The target is an HPt domain-containing protein from Paracoccaceae.

Target sequence: MAAITRLEPSESIAVDCSAVATLFRTHGSLLAEDVLMGHVEQITDRIAALDAAIGTPGCAPIAETARMLSGLATEIGLTSLAHTLTAVAQAETAGNHAAVPALWNRVKRIGDLSLVRLWDMPQLRM

Starting nanobody, numbered sequentially along the chain: QVQLQESGGGLVQPGGSLRLSCAASGSVSKFNIMGWYRQTPGNQRELVATINTFGYKEYADSLKGRFTISRENAENTVYLQMNSLKPEDTAIYYCKYEQLPPRTGEYEYWGQGTQVTVSS

The predicted pose of the binder on its target:
């Protein structure tokens, strides 16, 4: 039997539970789940697409896309992800090419950790 | 149930290259970690490389620079490009799939393994 190797979480991921609760209170369970899953899908797809564009100057509007993704993450309470995406947008706009790769690597690292925290929310039928 | 289809192993001369692939099918979760482990006779499986849904990669320290993991999102397929192969890279290479979040029940799946042999 192969040993199960689990990486201990090395980073605290902040989530704003009130954002999800507000979605469900406003829309009811089924519509809120659809809205939330739509945000999850957009975040997932756009991060993957942007990863292909990082390091290819002029290929995609990195700062604009990161700001839009930060907004989506905020609306569903993924605070750490949103802050990191905002930092990517700010570094890109400032021309801080040294900071962008590290910030983007952090987006990729915490993206899965952030999105799976939504499944811990009581409003999602678990 | 997740099924893993591995390919790309074989016999290669020292200094050569191989590209392994592993496709996941079935009840594949939206978020997952896929990767490669390898095993030589008499030893435990050791990490080679992993990649998460967003492309965050981890490598065993000794292999960084020679091996590159990548992922095709649309096909749930992970690749391992192995360059500058050495006889000590000879092993069975196993694909691993790990569901996120790791819930009760089966969340970890292994391929059957593919033999990589580097002749000296």
């Amino acid at each position: 039997m192969a040993a199960i190797t689990r990486l201990e979480p090395s980073e605290s991921i902040a989530v704003d539970c009130s954002a999800v609760a507000t979605l469900f209170r406003t829309h009811g369970s089924l519509l809120a789940e659809d809205v939330l899953m739509g945000h999850v899908e957009q975040i997932t797809d756009r991060i993957a697409a942007l990863d292909a564009a990082i390091g290819t100057p002029g290929c995609a509007p990195i700062a604009e896309t990161a700001r839009m993704l930060s907004g989506l993450a905020t609306e569903i309470g993924l605070t750490s992800l949103a802050h990191t995406l905002t930092a990517v947008a700010q570094a890109e706009t400032a021309g801080n090419h040294a900071a962008v790769p590290a910030l983007w690597n952090r987006v990729k690292r915490i993206g899965d950790l952030s999105l799976v925290r939504l499944w811990d929310m009581p409003q999602l039928r678990m | 149930q997740v099924q893993l289809q591995e390919s790309g192993g074989g016999l290669v001369q020292p200094g050569g290259s191989l590209r392994l692939s592993c496709a996941a099918s079935g009840s594949v979760s939206k978020f997952n970690i896929m990767g490669w482990y390898r095993q030589t006779p008499g030893n435990q499986r050791e990490l080679v490389a992993t990649i998460n849904t967003f492309g965050y990669k981890e490598y065993a320290d000794s292999l960084k620079g020679r091996f590159t993991i990548s992922r095709e999102n649309a096909e749930n397929t992970v690749y391992l490009q192995m360059n500058s192969l050495k006889p000590e890279d000879t092993a069975i290479y196993y694909c691993k799939y790990e569901q996120l979040p790791p819930r009760t029940g089966e969340y970890e799946y292994w391929g059957q393994g593919t033999q990589v042999t580097v002749s000296s």

All structures and binding outcomes described here come from computational prediction, and none has been measured experimentally.

The first mutant changes Phe54 to Tyr in the nanobody's CDR2. In the starting design, this phenylalanine packs against a helical patch of the target formed by Thr44, Ile47, Lys108, Gly111, Asp112 and Leu115. The substitution is predicted to destabilize the complex severely, and no reliable binding pose emerges. Tyrosine differs only by a hydroxyl, so the likely explanation is that this closely fitted, partly hydrophobic site cannot accommodate a polar group at the tip of the ring.

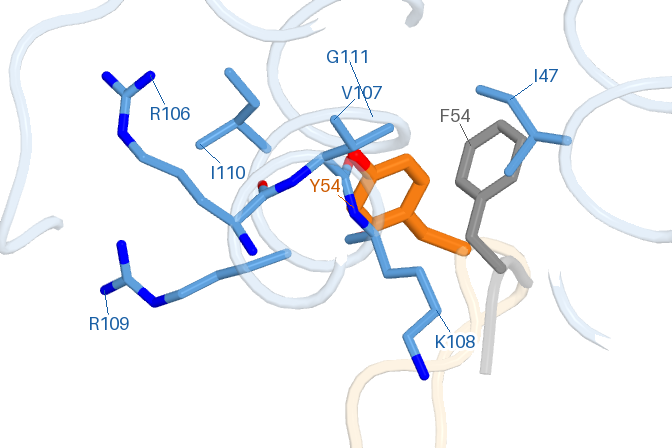
Phe54 to Tyr near target Ile47, Lys108 and Gly111, with the old side chain in gray, the new one in orange and the target's residues in blue. These views use one predicted model apiece and draw its polar contacts as dashes; the discussion ignores those that don't recur across predictions.

The next mutant changes Tyr56 to Asn, also in CDR2, where the tyrosine lies against target Asn105, Lys108 and Arg109. The result is a large predicted loss, with the nanobody's placement left uncertain. An aromatic ring offers a broad face to the long side chains of lysine and arginine, and the small, polar asparagine probably cannot replace that surface.

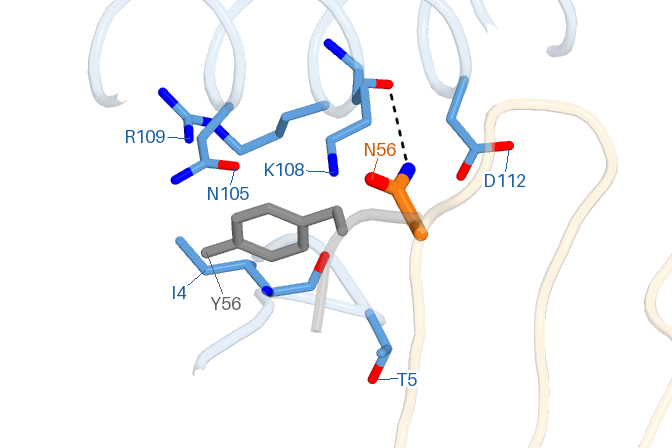
Tyr56 to Asn beside target Asn105, Lys108 and Arg109.

Two CDR2 substitutions are then combined, Thr53 to Gln and Phe54 to Glu. The backbone of Thr53 forms a hydrogen bond with target Asp112, while Phe54 occupies the adjoining patch. Predicted binding falls sharply, and the mutant has no dependable pose. A carboxylate placed among hydrophobic residues and close to Asp112 is a plausible cause, although the effect of the glutamine cannot be separated from it.

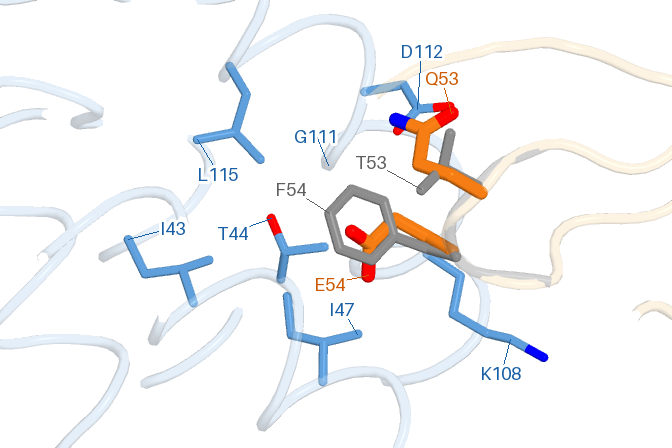
Thr53 to Gln and Phe54 to Glu, with target Thr44, Ile47, Asp112 and Leu115.

Another mutant pairs Gly55 to Asp in CDR2 with Leu100 to Glu in CDR3. The glycine only grazes target Lys108, whereas the leucine rests on Asp112 and Val116. Together the substitutions are predicted to destabilize the complex greatly, leaving no well-defined arrangement. Both bring negative charge near Asp112, and they also remove a flexible glycine and a hydrophobic contact. Any of these changes could be responsible.

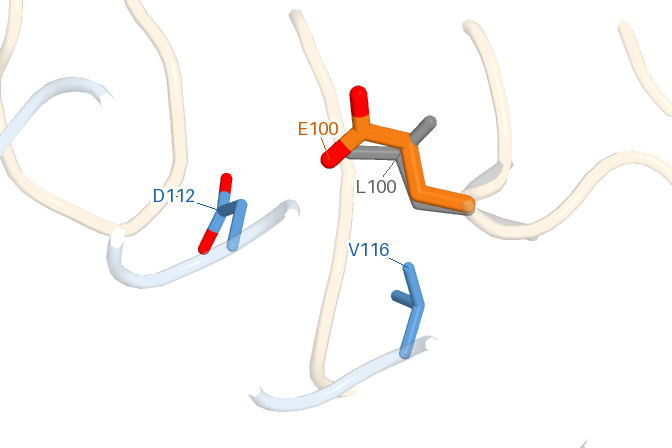
Leu100 to Glu next to target Asp112 and Val116.

Pro101 to Ser alters a CDR3 residue that packs against target Val116 and Trp119. This gives a predicted gain, and the mutant becomes the working design. Ser101 makes only marginal contact with Val116, but the neighbouring Pro102 now packs there, while the backbone hydrogen bond from Thr53 to Asp112 disappears. The contacts alone do not explain the gain, though removing one of the consecutive prolines may let the loop settle more comfortably.

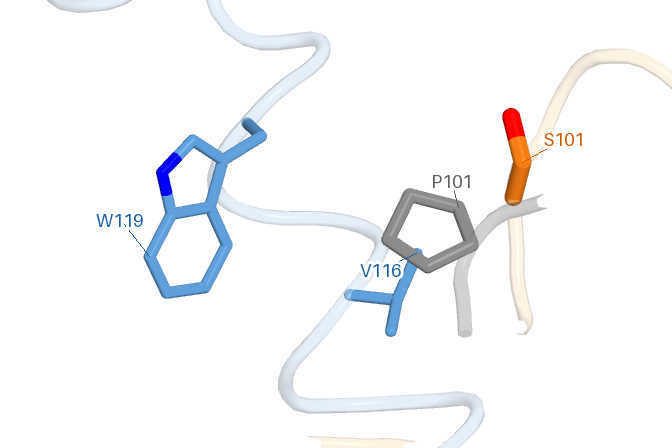
Pro101 to Ser with target Val116 and Trp119.

With Ser101 in place, Phe54 to Leu is combined with Glu106 to Arg. Phe54 still sits in the patch around target Ile47 and Gly111, and Glu106, in CDR3, has no persistent contact with the target. A large predicted loss follows, and the mutant cannot be positioned with confidence. Leucine may fill the site less completely than the ring does with CDR2 in this arrangement, but the pairing leaves the role of the charge reversal open.

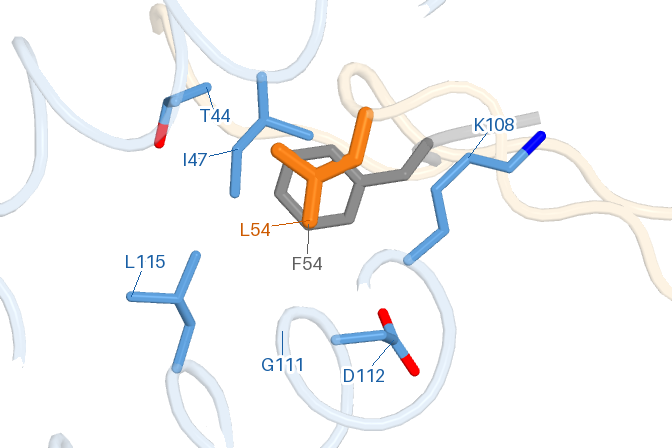
Phe54 to Leu among target Thr44, Ile47, Gly111 and Leu115.

In CDR1, a mutant changes Phe31 to Met. In the working design, this ring contacts target Asp112, Leu115, Val116 and Trp119. The substitution is predicted to destabilize the complex markedly, and no convincing pose is found. Methionine is hydrophobic but narrower and more flexible, which suggests that this surface needs the breadth and rigidity of an aromatic side chain.

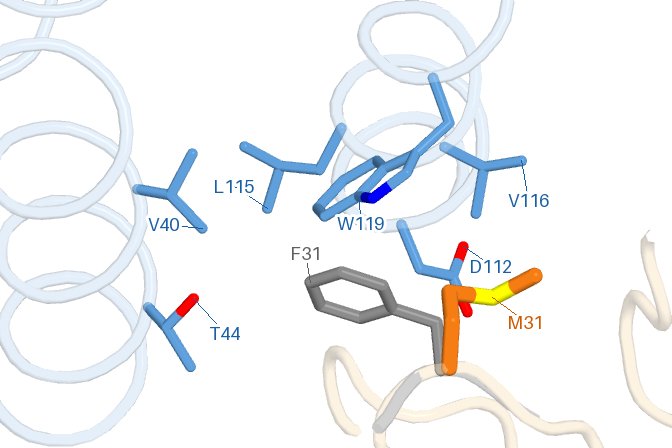
Phe31 to Met near target Leu115, Val116 and Trp119.

Phe54 to Leu is next paired with Arg103 to Phe. The former replaces the ring that packs against target Thr44, Ile47 and Leu115, and the latter replaces a CDR3 arginine with no consistent target contact. The pair produces a large predicted loss and no trustworthy pose. The substitution at position 54, shared with the earlier leucine mutant, is a natural suspect, but neither mutant isolates it.

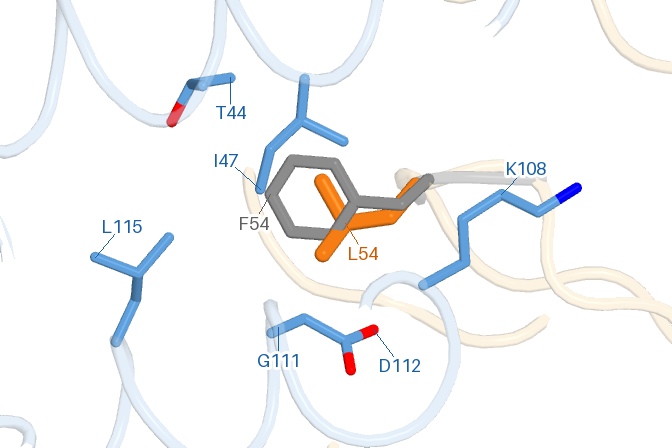
Phe54 to Leu with target Thr44, Ile47, Asp112 and Leu115.

Lys30 to Arg replaces a CDR1 residue that just brushes target Thr44. Predicted binding is essentially unchanged, so the working design keeps its lysine. Arg30 lightly touches Glu41 and Thr44, and Thr53 regains its backbone hydrogen bond to Asp112 along with further contact there. The arginine preserves the positive charge and, in this pose, seems to approach the acidic residues too loosely to matter.

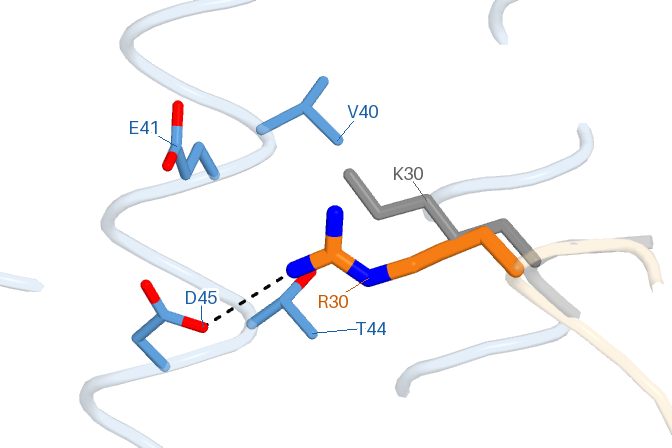
Lys30 to Arg near target Glu41, Thr44 and Asp45.

The following mutant combines Lys30 to Arg with Glu106 to Arg, replacing the lysine at the edge of target Thr44 and the glutamate that makes no steady contact. The combination is predicted to stabilize the complex, and both arginines enter the working design. The nanobody shifts, and Arg30 forms salt bridges with Glu41 and Asp45 while packing against Thr44. Phe31 trades Asp112 and Val116 for Thr44, Leu100 reaches Trp119, and Pro102 leaves Val116.

Since Arg30 alone made no difference, the gain depends on Arg106, either by itself or in combination, even though it merely skims Val116. Reversing this charge may suit a target face that carries several acidic residues, favoring a pose in which Arg30 can engage them.

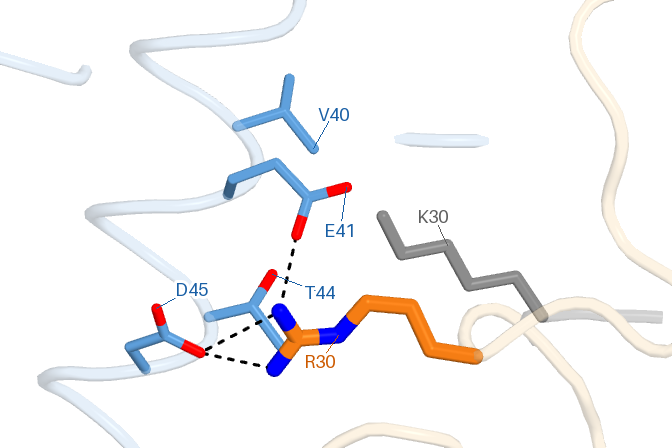
Lys30 to Arg with target Val40, Glu41, Thr44 and Asp45.

Tyr56 to Ile is then tried together with Gly105 to Ala. The tyrosine lies along target Asn105, Lys108 and Arg109, while the CDR3 glycine makes no lasting contact. The predicted loss is large, and the binding mode becomes unclear. As with asparagine at position 56, the missing ring is a likely cause, although the alanine could also restrict the conformation of CDR3.

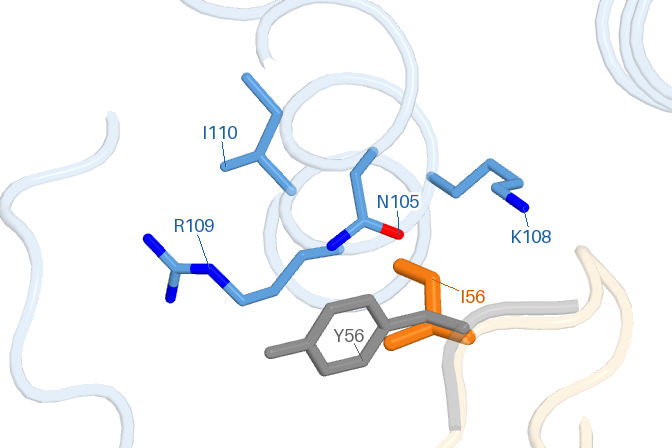
Tyr56 to Ile beside target Asn105, Lys108 and Arg109.

Arg103 to Phe is now made on its own, at a position that still has no stable contact with the target. It is predicted to destabilize the complex substantially. Phe103 does pack against target Glu33, Met37 and Leu124, so the new contacts do not account for the outcome. The arginine's charge may be useful near this acidic surface, or the ring may draw CDR3 into a less favorable position.

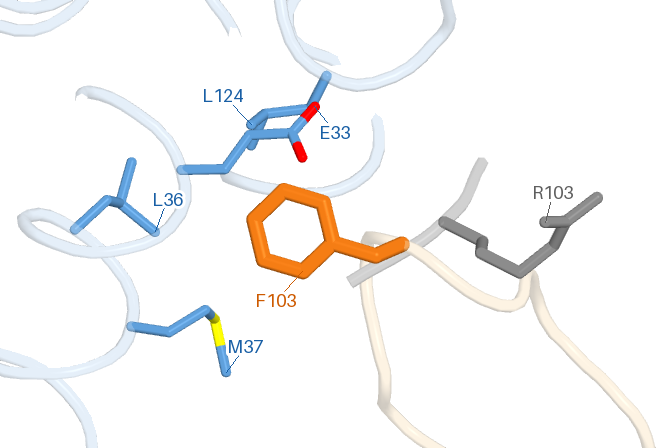
Arg103 to Phe with target Glu33, Met37 and Leu124.

Phe54 to Leu is also made alone, removing the ring from target Thr44, Ile47, Lys108, Gly111, Asp112 and Leu115. This brings a large predicted loss, with no credible pose. The leucine is therefore sufficient to disrupt the modelled complex in this background, probably because it fits the patch poorly when the rest of CDR2 is unchanged.

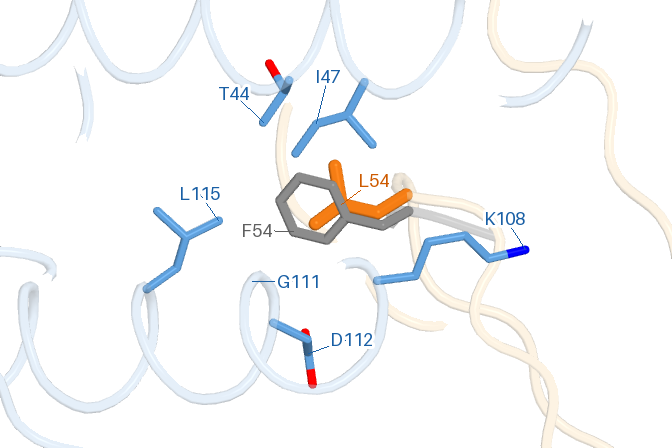
Phe54 to Leu against target Ile47, Lys108, Gly111 and Leu115.

A further mutant joins Asn52 to Tyr with Phe54 to Leu. Asn52, in CDR2, hydrogen-bonds to the backbone of target Lys108 and packs on Asp112, next to the patch held by Phe54. The outcome is a predicted gain, and both substitutions are carried into the working design. The pose shifts so that Tyr52 lies against Asp112, Leu113 and Val116, and Leu54 against Thr44, Ile47, Gly111 and Asp112. The backbones of Leu54, Gly55 and Tyr56 now all hydrogen-bond to Asp112. In exchange, Arg30 loses its salt bridge to Glu41 and its packing on Thr44, and Phe31 leaves Leu115.

Because Leu54 alone caused a predicted loss, Tyr52 is what makes it acceptable. The tyrosine probably supplies new packing and reseats the loop around the aspartate, where the smaller leucine can fit. Whether Tyr52 would help with Phe54 retained is untested.

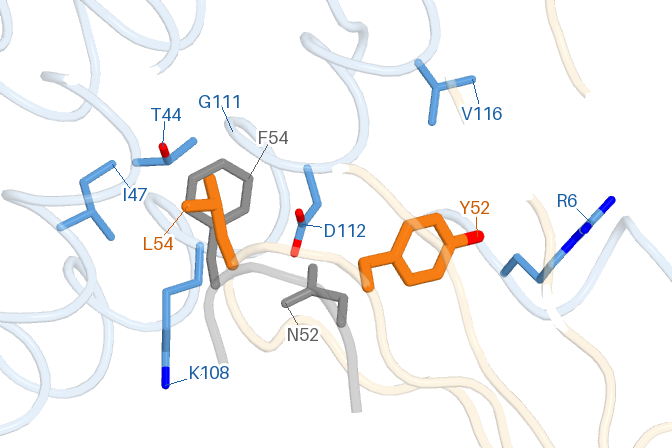
Asn52 to Tyr and Phe54 to Leu, with target Thr44, Ile47, Asp112 and Val116.

Pro102 to Lys changes a CDR3 residue that by now packs against target Met37 and Trp119. The substitution is predicted to stabilize the complex and is kept. Lys102 forms a salt bridge with Asp120, and as the pose adjusts, Leu100 gains contact with Leu115 and Arg103 settles against Leu124 and Met126. The charge pairing, together with a loop freed from proline's constraint, probably outweighs the packing given up.

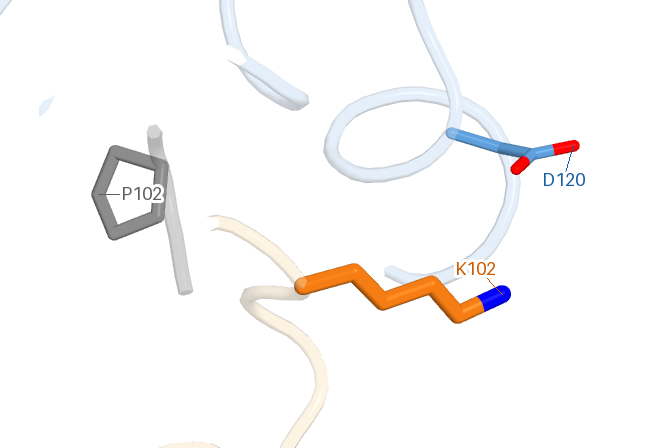
Pro102 to Lys beside target Asp120.

The best design overall carries Lys30 to Arg, Asn52 to Tyr, Phe54 to Leu, Pro101 to Ser, Pro102 to Lys and Glu106 to Arg. It shows a large predicted gain over the starting nanobody, and its interface is modelled with confidence.

Final sequence: QVQLQESGGGLVQPGGSLRLSCAASGSVSRFNIMGWYRQTPGNQRELVATIYTLGYKEYADSLKGRFTISRENAENTVYLQMNSLKPEDTAIYYCKYEQLSKRTGRYEYWGQGTQVTVSS

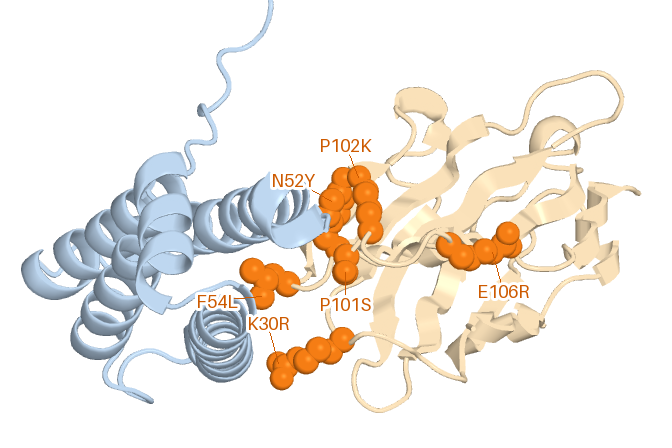
The final complex, with the target in pale blue, the nanobody in pale orange and the side chains that differ from the start as orange spheres.

The predictions favor a binder that surrounds target Asp112 with backbone hydrogen bonds, here from CDR2 positions 53 to 56, and covers the nearby helical surface with aromatic and aliphatic side chains. In the nanobody, Tyr52 packs on target Leu113 and Val116, and Tyr56 on Arg109 and Leu113. Phe31 covers Met37, Val40 and Trp119, while Leu100 covers Leu115, Val116 and Trp119. Position 54 needs a hydrophobic residue against Thr44 and Ile47, either phenylalanine with Asn52 or leucine with Tyr52.

Around this core, the predictions favor positive charge. The binder's Arg30 pairs with target Asp45, Lys102 with Asp120, and Arg103 with Glu33, the last also hydrogen-bonding to the backbone of Gln123, Leu124 and Met126. Arg106 and Ser101 are favored as well, apparently for indirect reasons. The predictions argue against removing the rings at positions 31 and 56, placing tyrosine at 54, using Leu54 without Tyr52, or exchanging Arg103 for phenylalanine. Acidic residues near Asp112 also appear unfavorable, although they were tried only in double mutants.